# Mutations in a minibinder against RuvC

The binder covers a surface of the crossover junction endodeoxyribonuclease RuvC from Polynucleobacter necessarius subsp. necessarius that comprises an exposed strand edge, a neighbouring helix and two flanking loops. The binder has 71 residues and meets this surface mainly with its strand, the adjoining loops and its second helix. None of the designs has been made or assayed; all structures and outcomes are computed.

Target sequence: MRWIGIDPGLCTTGFGIIDVDGQKLTYVASGTIESGDPAKRLGALYAGLKEVLETYRPESAAIEEVFLNVNPRSTLMLGQARGAVIAALVSEKLPVAEYSALRVKQAIVGTGRAAKPQVQEMVKRLLRLNRAPGTDASDALGVAICAAHHAQIPNVFSTTLTPKKRSK

Starting binder sequence: SEYEELREEVLEALRLANEEAEEEAEEEDGGSGERISVELLPQEGASEEENIERLRMALRLIRRFLRRRRQ

At the start, binder R35, S37 and E39 pair backbone to backbone with target E34, T32 and S30, while binder M57 and L61 lie against target T55 and Y56. Mutations always refer to the binder. Each design is compared with the reference, meaning the best design so far.

## 1. G31A and L41P

In the binder's loops, G31 grazes target D37 and K40, and L41 rests among target Y27, L129, R131 and P133. With G31A and L41P, this binder is predicted to grip the target less well, and neither mutation is kept.

A31 touches target D37, but P41 no longer reaches target P133, and binder E39 loses its side-chain hydrogen bond to target S30. Proline, shorter and more rigid than leucine, may fill this site poorly, although its effect is not isolated.

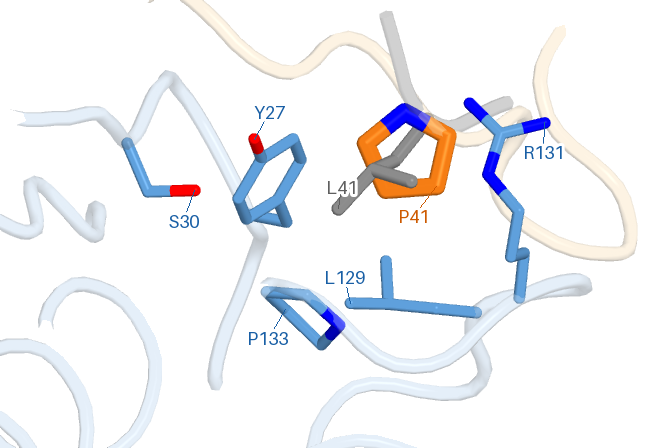
L41P, with the old side chain in gray, the new one in orange, and target Y27, L129, R131 and P133 in blue. These views use one predicted model apiece and draw its polar contacts as dashes; the description keeps to bonds found in a majority of the models.

## 2. G33S, E34S and E39Q

Binder G33 has little contact, and binder E34 leans on target A44. E39 lies against target P133 and hydrogen bonds to target S30 and the G134 backbone. Carrying G33S, E34S and E39Q, the design is expected to be a weaker binder than the reference, which stays.

Both serines make only light contact. Q39 keeps the bonds to target S30 and adds a backbone bond to Y27, but loses the one to G134. A carboxylate may be the better acceptor there, though the serines could also contribute.

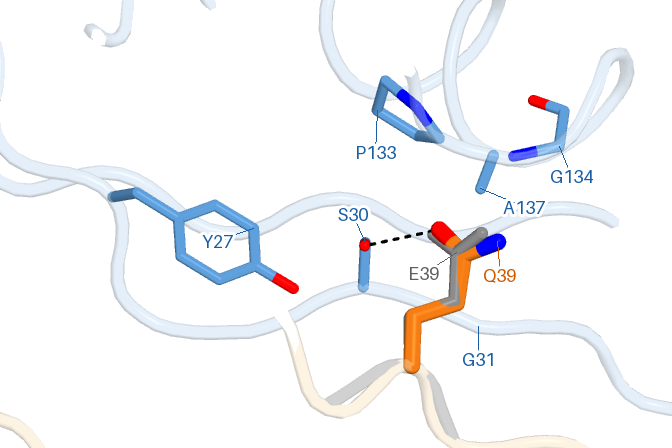
E39Q beside target Y27, S30, P133 and G134.

## 3. G30D and L41P

The backbone of G30 hydrogen bonds to target K40, and L41 sits between target Y27 and the loop bearing P133. In silico, G30D with L41P should lower affinity for the target, and the pair is dropped.

D30 places a negative charge near target D37 and gives up the bond to K40. P41 again loses target P133, and binder E39 again loses its side-chain bond to target S30. The repetition casts suspicion on proline, with charge repulsion a possible added cost.

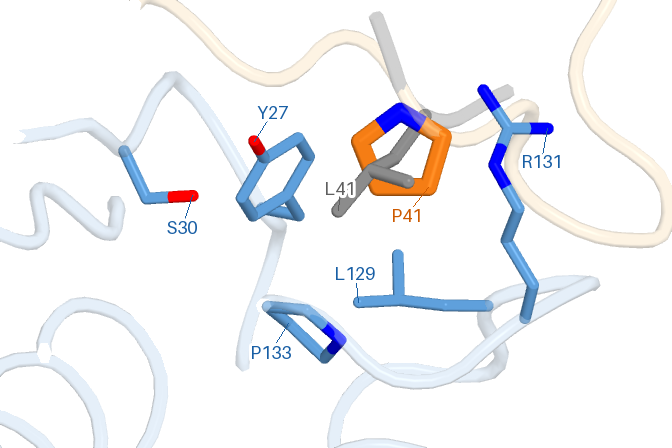
L41P among target Y27, S30, L129, R131 and P133.

## 4. E39I and R64Y

E39 links the binder strand to target S30 and G134, while R64, on the second helix, forms salt bridges with target E51 and E54. Swapped into the reference, E39I and R64Y severely impair predicted binding and are discarded.

The binder cannot be placed reliably on the target, so no new contacts can be described. Isoleucine cannot make glutamate's side-chain hydrogen bonds, and tyrosine puts a bulky ring where a flexible chain was. Either could contribute.

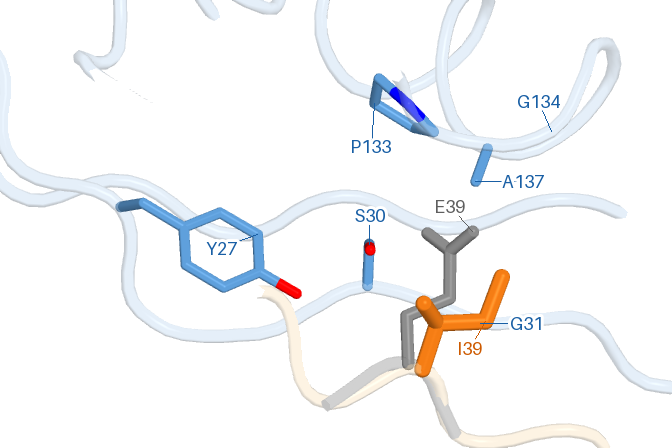
E39I with target S30, P133 and G134.

## 5. D29G, S37G and P42V

D29 has no lasting target contact, while S37 and P42 make backbone hydrogen bonds to target T32 and N130, respectively. With D29G, S37G and P42V, the modelled binder grips the target better and becomes the reference.

G29 stays off the target, and G37 preserves the strand pairing. V42 packs against target N130 and gains a further backbone hydrogen bond to it, while binder Q43 now bonds to the backbone of target L25 and Y27. Replacing proline frees a backbone NH and may let this loop settle, but the glycines could share the credit.

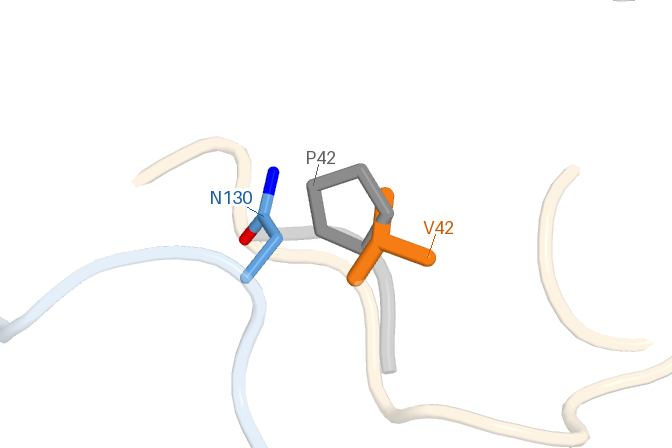
P42V next to target N130.

## 6. E28D, E34L and R54M

E28, on the first helix, forms a salt bridge with target K40, and binder E34 touches target A44. R54 lies on target Y27 and V28 and bonds to the Y27 backbone. Carrying E28D, E34L and R54M, the design is predicted to bind much like the reference and is not adopted.

D28 loses the salt bridge, and M54 keeps only the packing on target Y27. L34 extends its contact to target G48. Added nonpolar contact may offset the polar losses, or none of these contacts may matter much.

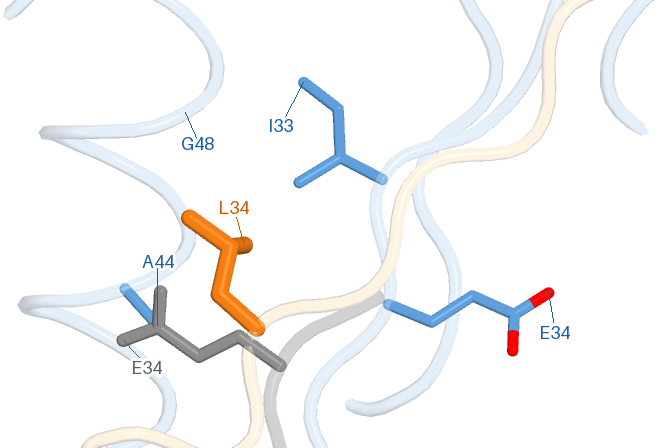
Binder E34L near target I33, E34, A44 and G48.

## 7. E44R and R64Y

Loop residue E44 packs against target R128 and pairs with its backbone, while R64 bridges to target E51 and E54. In silico, E44R with R64Y should reduce affinity, so the reference stands.

R44 keeps the backbone bond but loses the packing. Y64 rests on target E51 without salt bridges, and binder R60, L61 and R68 lose contact with target T55, Y56 and A47, respectively. The ring may unseat the helix, and a positive charge beside target R128 may also be unfavorable.

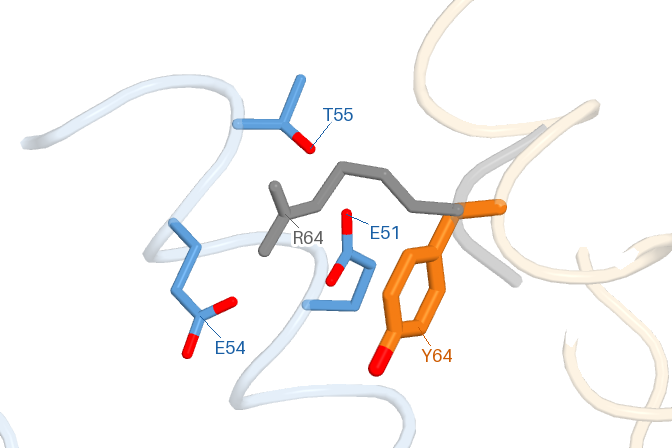
R64Y facing target E51, E54 and T55.

## 8. E34P

Binder E34, in the loop just before the strand, rests on target A44. Swapped into the reference, E34P leaves computed binding about the same and is not retained.

P34 still touches target A44. The glutamate's charge therefore appears dispensable, and this part of the loop seems to accept a rigid residue.

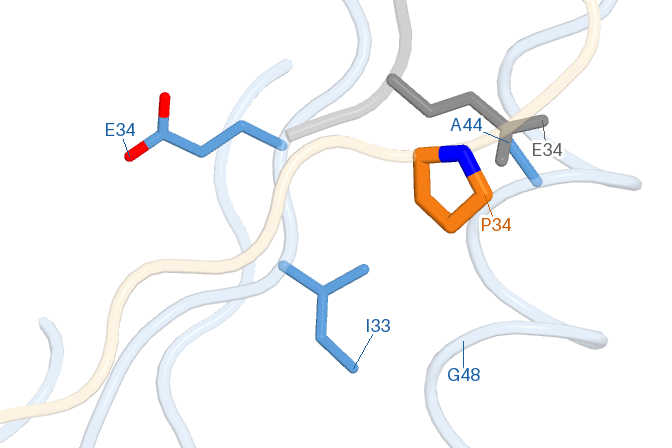
Binder E34P beside target I33, E34, A44 and G48.

## 9. R60L and R68V

On the second helix, R60 contacts target T55, and R68 lies on target A47 and forms a salt bridge with E51. With R60L and R68V, this binder is expected to grip the target about as well as before, and the reference is unchanged.

L60 maintains the contact with target T55. V68 still touches target E51 but loses A47 and the salt bridge. Nonpolar contact seems sufficient here, perhaps because exposed salt bridges gain little over interactions with water.

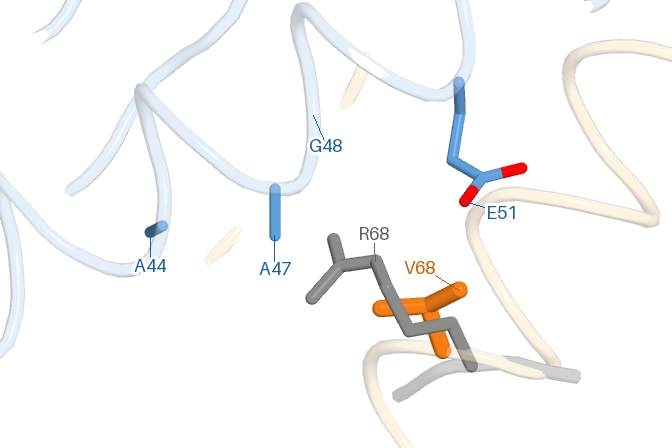
R68V opposite target A44, A47, G48 and E51.

## 10. E28R and I36L

E28 pairs with the charge of target K40, and strand residue I36 brushes target F15, T32 and I33. Carrying E28R and I36L, the design is predicted to be a slightly stronger binder and takes over as the reference.

R28 only skims target K40, L36 only skims T32, and binder R7 now sits near the like-charged target R131. These contacts do not explain the small gain.

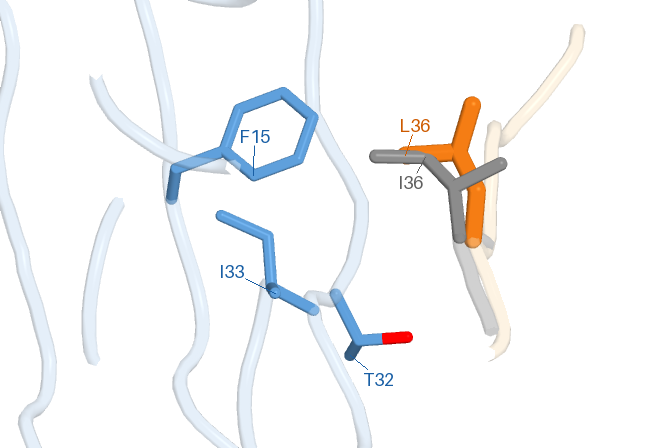
I36L with target F15, T32 and I33.

## 11. R64G

R64 still forms salt bridges with target E51 and E54. In silico, R64G should not appreciably alter affinity, and arginine is kept.

G64 hardly reaches target E51, but binder R68 picks up a salt bridge to target E54 and may compensate. Because the side chain can be removed at little cost, the setbacks with R64Y more likely reflect tyrosine's bulk or the accompanying mutations than the lost charge.

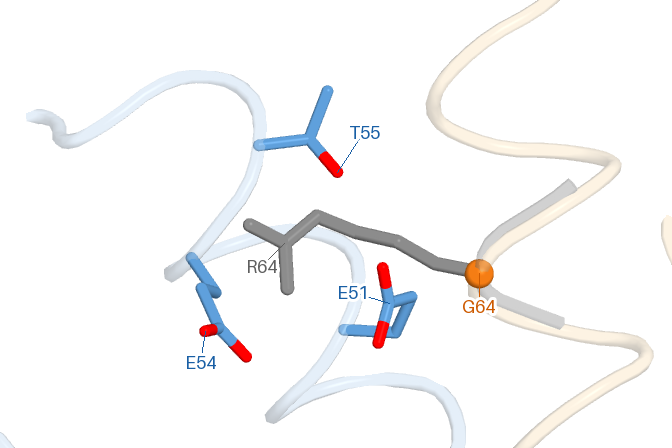
R64G across from target E51, E54 and T55.

## 12. R28W

R28 makes only glancing contact with target K40. Swapped into the reference, R28W has little effect on modelled binding and is not carried forward.

W28 packs against target K40, as aromatic rings often do along a lysine chain, while binder R64 loses its salt bridge to target E51. Acidic, basic and aromatic residues all give broadly similar results at binder position 28, suggesting a peripheral role.

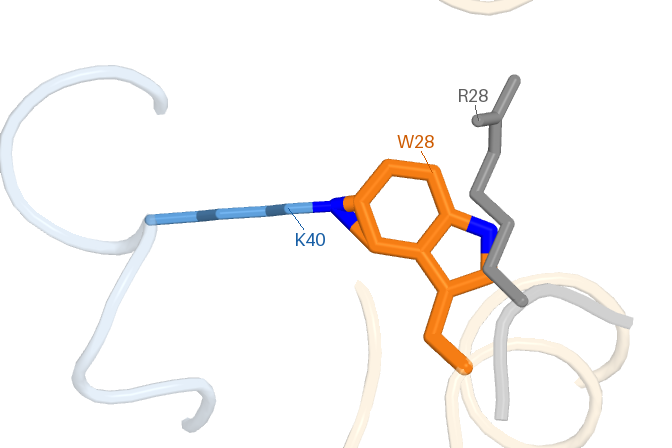
R28W alongside target K40.

## 13. G30E

In the current reference, loop residue G30 makes no persistent contact with the target. With G30E, this binder is predicted to grip the target better, and it becomes the reference.

E30 packs against target D37 and K40 and forms a salt bridge with K40. This apparently outweighs both the nearby negative charge of D37 and the loss of the bridge from binder R64 to target E51. The shorter aspartate in design 3 makes no bridge to K40, so reach may matter, although that design also carries L41P.

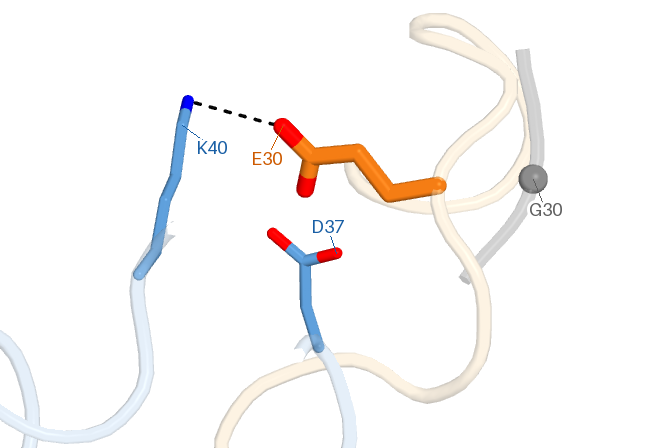
G30E with target D37 and K40.

## 14. G31A and E34P

G31 lightly touches target D37, and binder E34 sits on target A44. Carrying G31A and E34P, the design is expected to bind about as well as the reference, which remains in place.

The A31 backbone hydrogen bonds to target D37, while P34 only grazes target A44 and the stretch from E34 to G36. These small shifts may cancel. The tolerance of G31A here also points toward L41P as the liability in design 1.

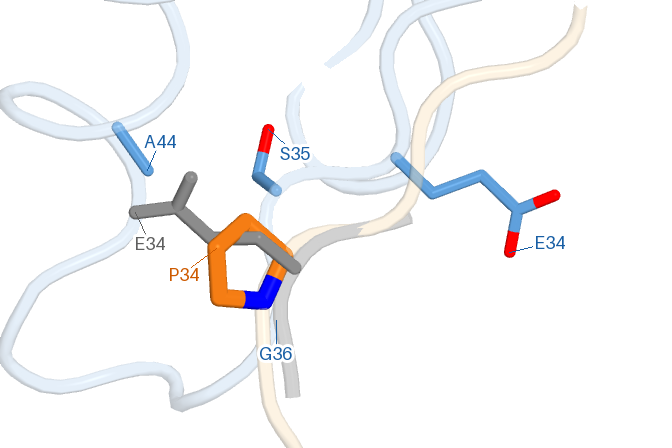
Binder E34P near target E34, S35, G36 and A44.

## The final design and the target's preferences

Design 13 is the best overall and is predicted to bind far better than the start, with a confidently modelled interface. It carries E28R, D29G, G30E, I36L, S37G and P42V.

Final binder sequence: SEYEELREEVLEALRLANEEAEEEAEERGEGSGERLGVELLVQEGASEEENIERLRMALRLIRRFLRRRRQ

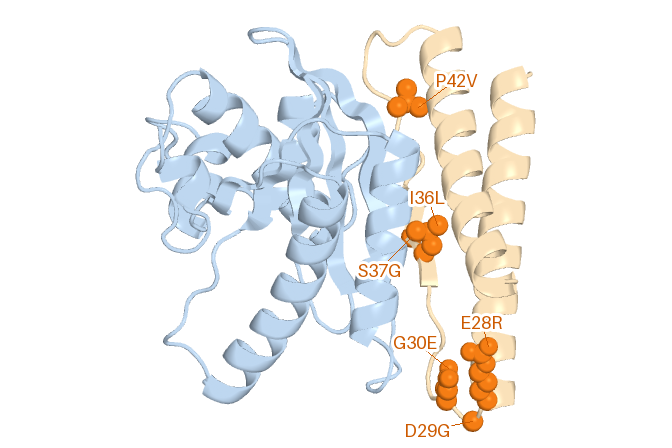
The final complex, with the target in pale blue, the binder in pale orange and the side chains that differ from the start as orange spheres.

The predictions favor a binder strand whose positions 35, 37 and 39 pair with the backbone of target E34, T32 and S30. Position 37 needs no side chain, whereas glutamate at 39 adds hydrogen bonds to target S30 and G134. Before the strand, glutamate at 30 reaches target K40, the only gain traced to a single mutation. After it, the favored loop has leucine at 41 against target Y27 and P133, valine at 42 against N130, and glutamine at 43 bonding to the target backbone.

On the second helix, nonpolar M57 and L61 cover target T55 and Y56, though neither is varied. Binder positions 28, 34, 54, 60 and 68 tolerate substitution, and 64 tolerates glycine. The predictions argue against proline at 41, replacement of glutamate at 39 and tyrosine at 64, although each is seen only alongside other mutations.